# Designing a minibinder against a UPF0236 family transposase-like protein

The target was a UPF0236 family transposase-like protein from Limosilactobacillus gastricus.

Target sequence: MNSLTDFITSLDNIDSLYDLENEVIKGMQRLFRVVVGTYLEALDDYIFNTKQDGYQVINRQPRTINFAFGEVGFKRRYYLYPDGKKGFFLDKKLKLEGKKRLSPYLRSVIASLS

Starting binder sequence: GSMSREELLKAIEEKYKKMVELVEEAQEIKSSEDSESLESVLKIFEIIPEIIELAIEAYSLFQQLIA

Backbone model:
């Protein structure tokens, strides 16, 4: 049973309405943090399944990104590239060093949810 | 049709419950033996838009509630 269900039974309390708004916002923010984290990890798995040969996975490393709905943690693969350099294929593909390219897509999603 | 406050709250709750169910489905795929496979990844990619659509609908209902 979630906090939204409990609140429905108390309709005459102004503090209860304020609490309802807060609980809905918090619940949605929590859901979006899980959704975005899941998406990013699935995208990392997609890259792993579709990349060219010659890239070797070294390990998986955690990262966090701050969104309007909170901090999102996820793990993605660290690679040894064919040229001997190392990097995160997901971060490069999404231009996370240049976070502007990821921002329009996620900004659109965030704006439609707030 | 115009919805009452009670109907709006119930509708929001229904959307939220469906979103939670879909999130749990995606997490179950992530914990499966073949979670990294392309098949598993594509299943997750099918679920995510459904969650986003429900979130947009819930937001619209929430705006009606607080307007």
């Amino acid at each position: 049973m979630n906090s939204l269900t409990d609140f429905i039974t108390s309709l005459d309390n102004i503090d209860s309405l304020y609490d309802l708004e807060n609980e809905v916002i918090k619940g949605m923010q929590r859901l979006f943090r899980v959704v975005v984290g899941t998406y990013l990890e699935a995208l990392d798995d997609y890259i792993f399944n579709t990349k060219q040969d010659g890239y070797q996975v070294i390990n998986r490393q955690p990262r966090t990104i701050n969104f309007a709905f909170g901090e999102v943690g996820f793990k993605r693969r660290y690679y040894l590239y064919p040229d001997g350099k190392k990097g995160f294929f997901l971060d490069k593909k999404l231009k996370l060093e240049g976070k502007k390219r990821l921002s329009p897509y996620l900004r659109s999603v965030i704006a439609s949810l707030s | 049709g115009s919805m009452s406050r009670e109907e709006l709250l119930k509708a929001i709750e229904e959307k939220y419950k469906k979103m939670v169910e879909l999130v749990e489905e995606a997490q179950e795929i992530k914990s499966s033996e073949d979670s990294e496979s392309l098949e598993s990844v594509l299943k997750i990619f099918e679920i995510i838009p459904e969650i986003i659509e429900l979130a947009i609908e819930a937001y619209s209902l929430f705006q009606q509630l607080i307007a």

Every judgment of binding below was computed from a predicted structure, and nothing was measured.

## 1. F45Y+F62I

Two phenylalanines on the binder's second helix were changed. F45 had rested against target Y39, A42, L43 and Y46, and F62 against target E21 and V24. The candidate ranked far worse than the starting design, which was kept.

Binder Y45 formed a hydrogen bond to the backbone of target L43 but lost Y39, while binder I62 touched target V24 and M28. The new hydrogen bond may not have repaid the cost of burying a hydroxyl in a largely nonpolar patch, although either change could have caused the loss.

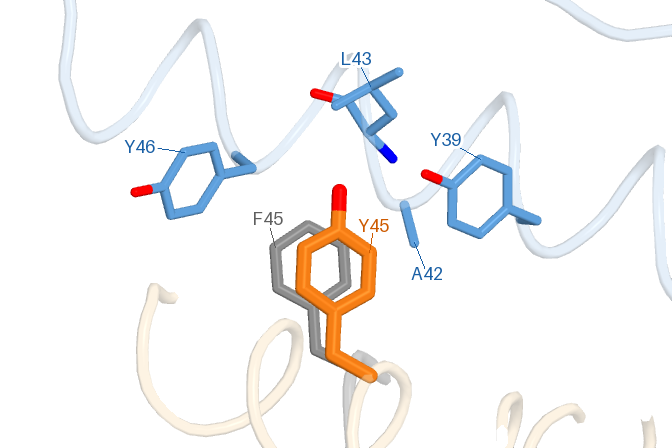
Binder change F45Y, with the old side chain in gray, the new one in orange, and target Y39, A42, L43 and Y46 in blue. Only one of the repeated predictions is pictured each time, with dashes for its possible hydrogen bonds; the text follows the consensus of the predictions, so the two can differ.

## 2. L38F+A55V

Both changes enlarged side chains on the second helix. Binder L38 had lain against target Y46 and N49, and binder A55 against target F32. By the model, this candidate was far less likely to bind, and it was dropped.

The binder could not be placed reliably on the target, so its new contacts were unknown. Crowding at either position was a possible cause.

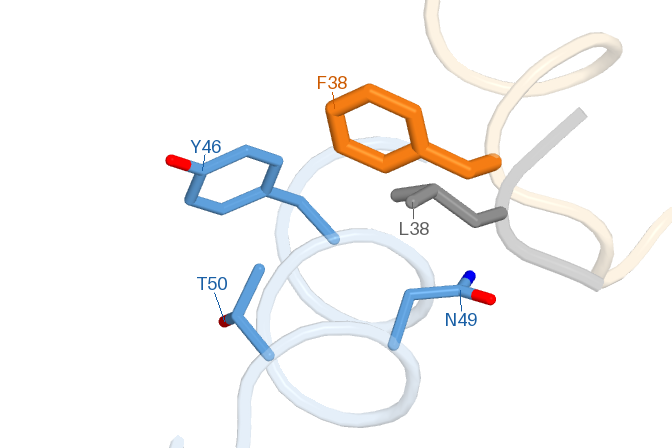
Binder change L38F beside target Y46, N49 and T50.

## 3. Q27R+E36Q

Q27, on the binder's first helix, had made a hydrogen bond to target T38. E36, in the binder's loop, had formed salt bridges with target R60 and R77 and a backbone hydrogen bond with N49, while lying against the like-charged D45. Predicted binding was weaker, and neither change was kept.

Binder R27 only grazed the target. Q36 still reached both target arginines, but through hydrogen bonds in place of salt bridges. The lost charge pairing, the lost bond to T38, or both probably accounted for the decline.

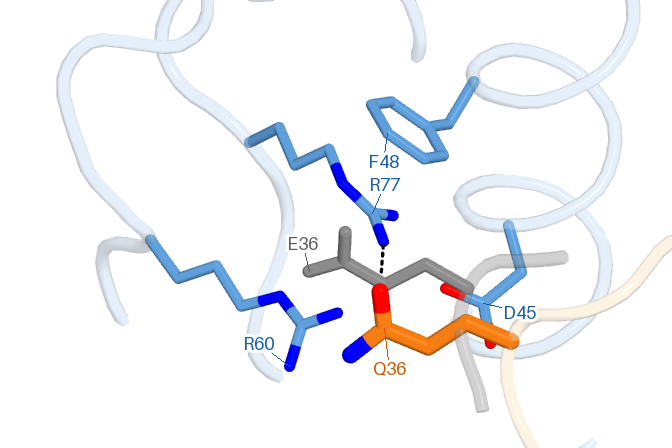
Binder change E36Q with target D45, F48, R60 and R77.

## 4. F45Y+I56V

Tyrosine again replaced binder F45, the partner of target Y39, A42, L43 and Y46. The other change shortened I56, a second-helix residue with no lasting target contact. The pair was computed to be strongly unfavorable, leaving the starting design in place.

Binder Y45 retained only target Y39 and A42, and binder I44 lost target A42, as it had in the first candidate. Two large losses sharing F45Y suggested that this patch accommodated the hydroxyl poorly, though the change was not tested alone.

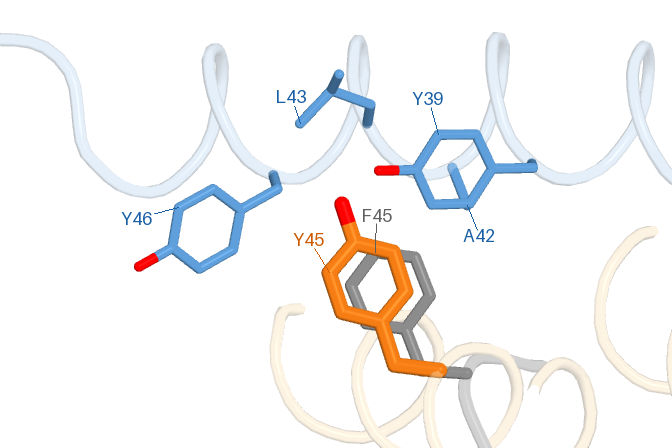
Binder change F45Y among target Y39, A42, L43 and Y46.

## 5. Y16E+L38F

Y16, on the binder's first helix, had covered target G27, M28 and L31, while binder L38 had met target Y46 and N49. This candidate ranked far worse than the best design so far and was set aside.

The prediction gave no dependable arrangement of the two chains. Glutamate would be expected to suit a nonpolar surface poorly, since burying a charge strips away its water. However, L38F had already appeared in a similar result, so the blame could not be divided.

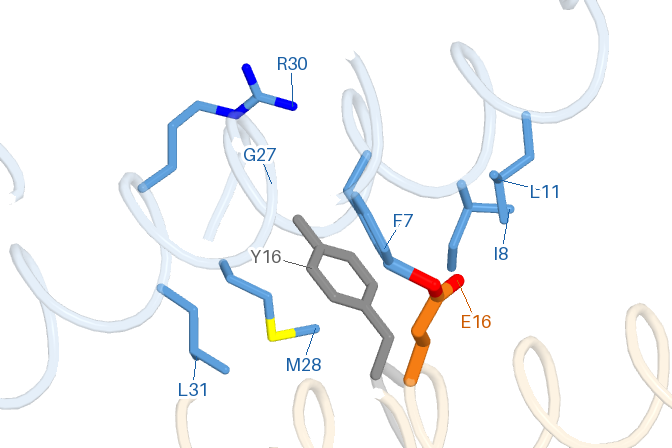
Binder change Y16E near target F7, I8, G27, M28 and L31.

## 6. E13A+L38E

One glutamate was removed and another introduced. Binder E13, on the first helix, had leaned on target I8, and binder L38 on target Y46 and N49. Predicted binding was much weaker, and the starting design stayed.

Binder A13 merely brushed target L11, and E38 made only a glancing contact with target N49. Both positions had lost packing, probably because alanine was too short and a carboxylate was a poor substitute for leucine beside an aromatic ring.

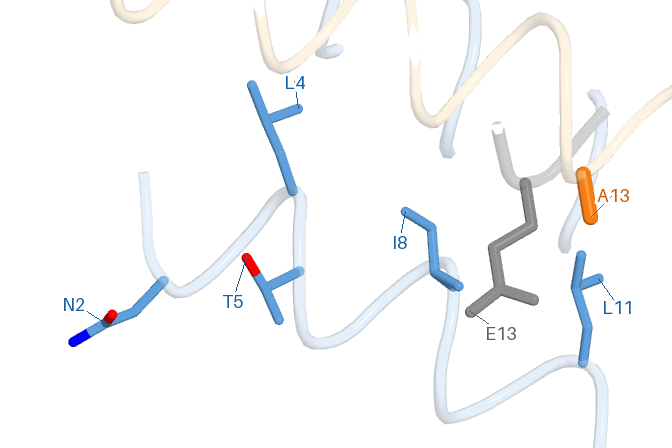
Binder change E13A with target L4, T5, I8 and L11.

## 7. Y16L+E36K

Leucine replaced the binder ring that had touched target G27, M28 and L31, and lysine reversed the loop charge that had paired with target R60 and R77. The model judged the candidate less likely to bind, and it was not carried forward.

Binder L16 touched only target F7. K36 kept the backbone hydrogen bond with target N49 but brought a positive charge close to both arginines. Repulsion and reduced nonpolar contact could each have contributed.

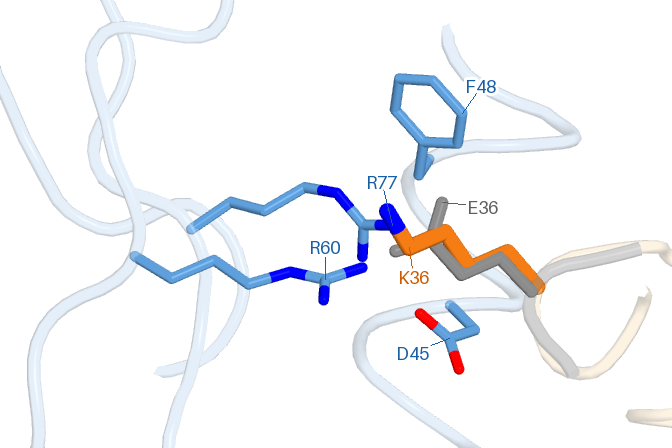
Binder change E36K beside target D45, F48, R60 and R77.

## 8. F45R+F62Y

Binder F45, which had sat among target Y39, A42, L43 and Y46, became arginine. Binder F62, next to target E21 and V24, gained a hydroxyl. These changes were computed to be highly unfavorable and were discarded.

No trustworthy model of the complex emerged. As with tyrosine at binder position 45, added polarity in a nonpolar patch was a plausible cause, but a contribution from F62Y could not be excluded.

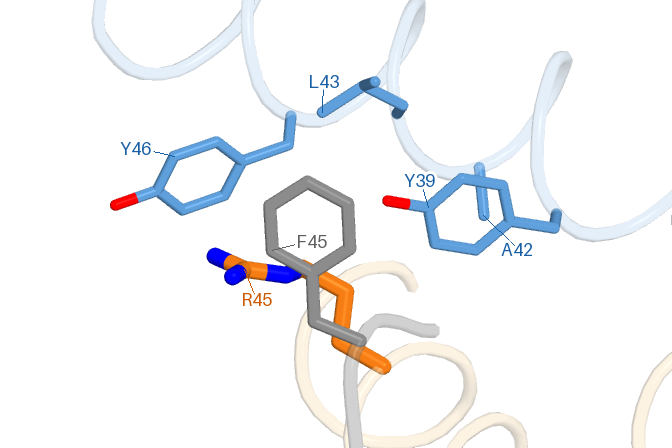
Binder change F45R with target Y39, A42, L43 and Y46.

## 9. E6S+V20I

Both changes lay on the binder's first helix, where E6 had made no consistent target contact and V20 had just reached target L31. The candidate ranked about level with the starting design, which remained the best design so far.

Binder S6 stayed clear of the target, while the larger I20 settled against target L4 and I8. The added packing brought no evident gain, a reminder that more contact need not improve a design.

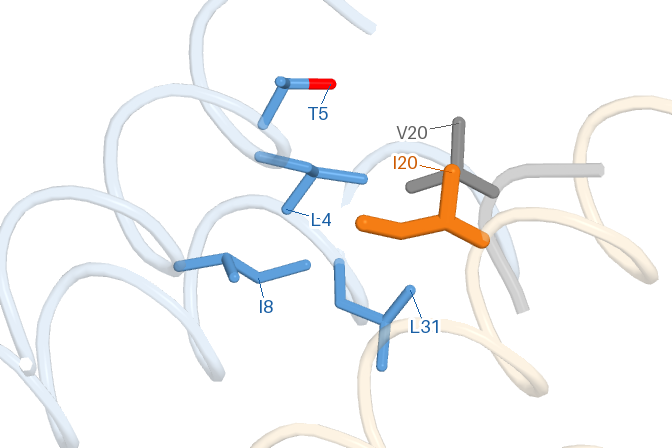
Binder change V20I near target L4, T5, I8 and L31.

## 10. E36D+F62L

The binder's loop glutamate, which had bridged to target R60 and R77, was shortened to aspartate. Leucine replaced binder F62, the neighbor of target E21 and V24. Predicted binding was essentially unchanged, and the pair was not adopted.

Binder D36 preserved both salt bridges and the backbone hydrogen bond, and L62 still met target V24. Set beside the glutamine and lysine candidates, this suggested that charge mattered more than length at position 36. An aromatic ring also appeared dispensable at position 62.

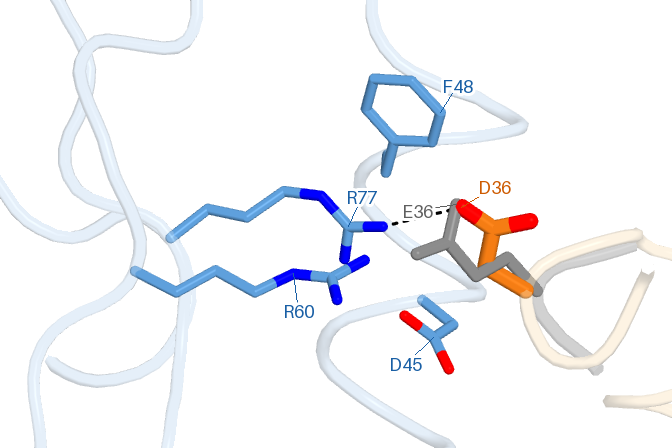
Binder change E36D with target D45, F48, R60 and R77.

## 11. S35V+I66N

Binder S35, in the loop, had lightly touched target D45, and I66, at the end of the second helix, had skimmed target E21. The candidate was much less likely to bind, by the model, and was dropped.

The new residues made the same faint contacts. Elsewhere, binder Q27 lost its hydrogen bond to target T38, and binder E36 its packing against target D45. Branched valine may have distorted the loop, but the contacts did not fully explain so large a loss.

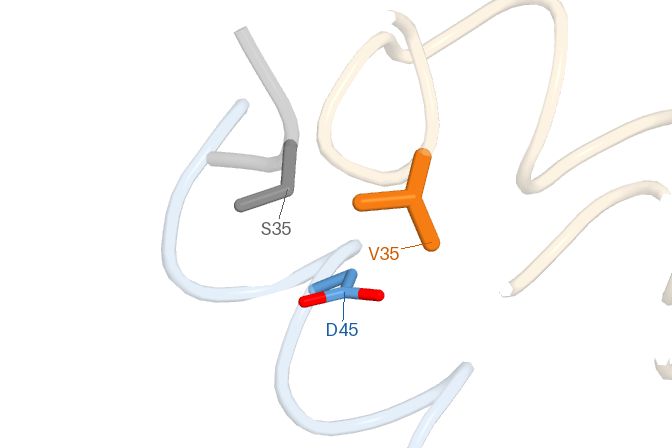
Binder change S35V beside target D45.

## 12. I52K+I56K

Two isoleucines on the binder's second helix, neither in sustained contact with the target, became lysines. This candidate ranked better and became the best design so far, so both changes were carried forward.

Neither lysine made a lasting target contact, so direct interactions did not explain the gain. Lysine is well suited to water and to helices, and replacing exposed nonpolar surface may have favored the binder's fold or its placement on the target.

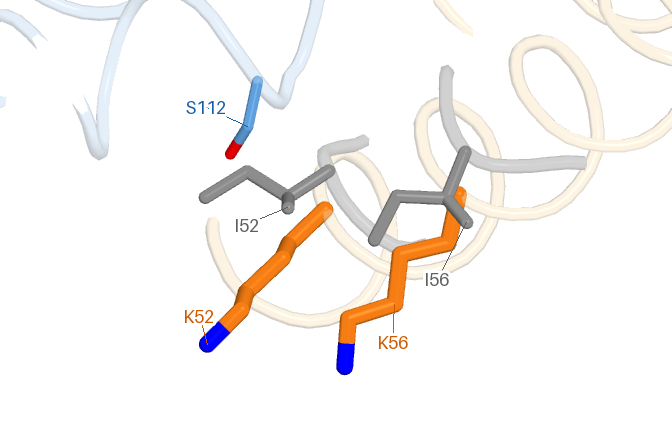
Binder changes I52K+I56K, shown with target S112.

## 13. K17T+S35G

Binder K17, on the first helix, had lacked a regular partner on the target, and loop residue S35 had only grazed target D45. Predicted binding was stronger than for the best design so far, and both changes joined the two lysines.

Binder T17 lightly touched target I8, and G35 still brushed D45. Binder K30 gained packing against target E41 and gave up a salt bridge with target D45. Glycine may have let the loop adopt a more relaxed turn, but its effect could not be separated from that of threonine.

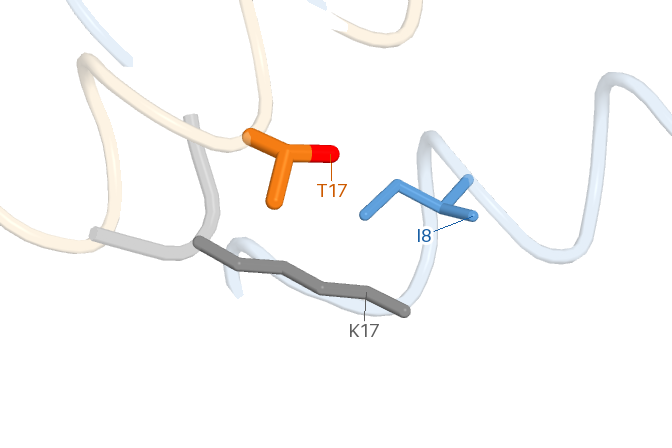
Binder change K17T near target I8.

## 14. Y16L+E21A

In the best design so far, binder Y16 nestled among target F7, I8, G27, M28 and L31 and made a hydrogen bond to the backbone of L4. Binder E21, also on the first helix, had no stable target contact. Changing the two was computed to be unfavorable, and neither change was retained.

Binder L16 kept only target F7 and M28, while A21 remained outside the interface. The likely cost lay in leucine's inability to supply either the ring's broad surface or its hydroxyl.

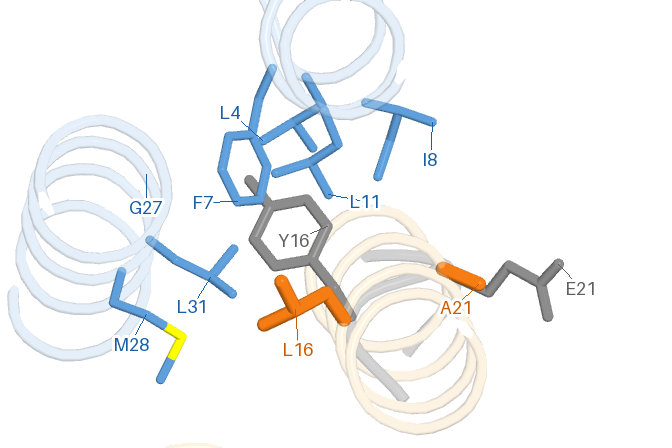
Binder changes Y16L+E21A with target L4, F7, I8, G27, M28 and L31.

## 15. Y16L+L42E

Binder Y16, with its extensive packing and its hydrogen bond to target L4, again became leucine. The accompanying change was at binder L42, a second-helix residue without a persistent target contact. The candidate ranked worse, and the best design so far stood.

Binder L16 again reached only target F7 and M28, and E42 found no partner. New contacts from binder V20 to target I8 and from binder E24 to target T5 did not make up the difference. Y16L had now accompanied a decline with three different companions, which pointed to the tyrosine's importance.

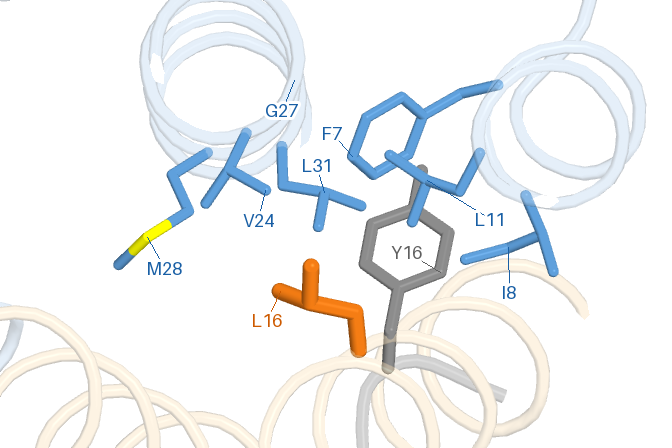
Binder change Y16L among target F7, I8, G27, M28 and L31.

## 16. E36T+L38S

Small polar residues replaced binder E36, which had paired with target R60 and R77, and binder L38, which had rested on target Y46 and N49. Predicted binding was weaker, and the changes were not kept.

Binder T36 held the backbone hydrogen bond with target N49 but lost both salt bridges. S38 lost target Y46 and scarcely reached N49. The result was consistent with a preference for negative charge at position 36 and a medium-sized nonpolar side chain at 38.

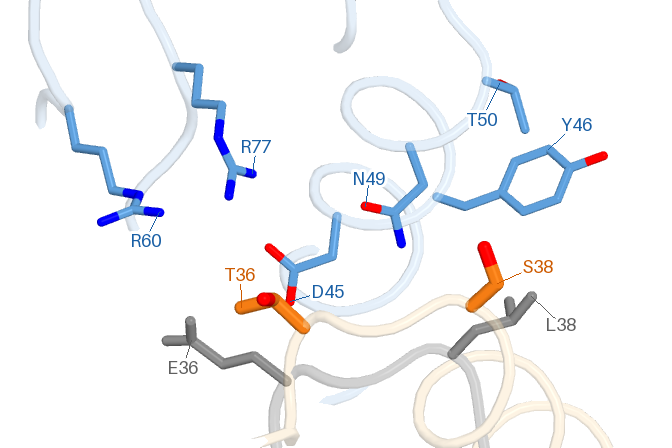
Binder changes E36T+L38S with target D45, Y46, N49, R60 and R77.

## The final design

Candidate 13 was the best overall. It carried K17T+S35G+I52K+I56K, ranked better than the starting design, and had a confidently predicted interface.

Final binder sequence: GSMSREELLKAIEEKYTKMVELVEEAQEIKSSEDGESLESVLKIFEIIPEIKELAKEAYSLFQQLIA

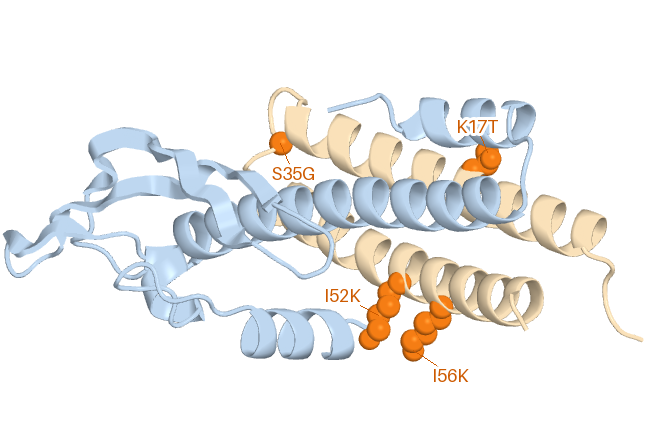
The final complex, with the target in pale blue, the binder in pale orange, and the side chains that differ from the start as orange spheres.

## What the target wants from a binder

The predictions favored a nonpolar face across both binder helices, together with an acidic loop residue. Because all changes came in pairs, the preferences of single positions remained inferences.

The best-supported choices were tyrosine at binder position 16, spanning the patch around target F7, M28 and L31, and phenylalanine at 45, against target Y39, A42, L43 and Y46. Leucine was favored at 38, beside target Y46, and glutamate or aspartate at 36, facing target R60 and R77. The final model also retained polar links from binder Q27 to target T38 and from binder K30 to target E41. Binder positions 20 and 62 appeared to tolerate isoleucine and leucine, respectively.

The predictions disfavored candidates that lost the ring at binder position 16, added polarity at 45, removed the negative charge at 36, or made 38 bulkier or polar. Peripheral positions mattered too, as the large loss with S35V+I66N showed. The favored designs left the main contact residues intact and changed their surroundings, with lysines at 52 and 56, and with threonine at 17 alongside glycine at 35.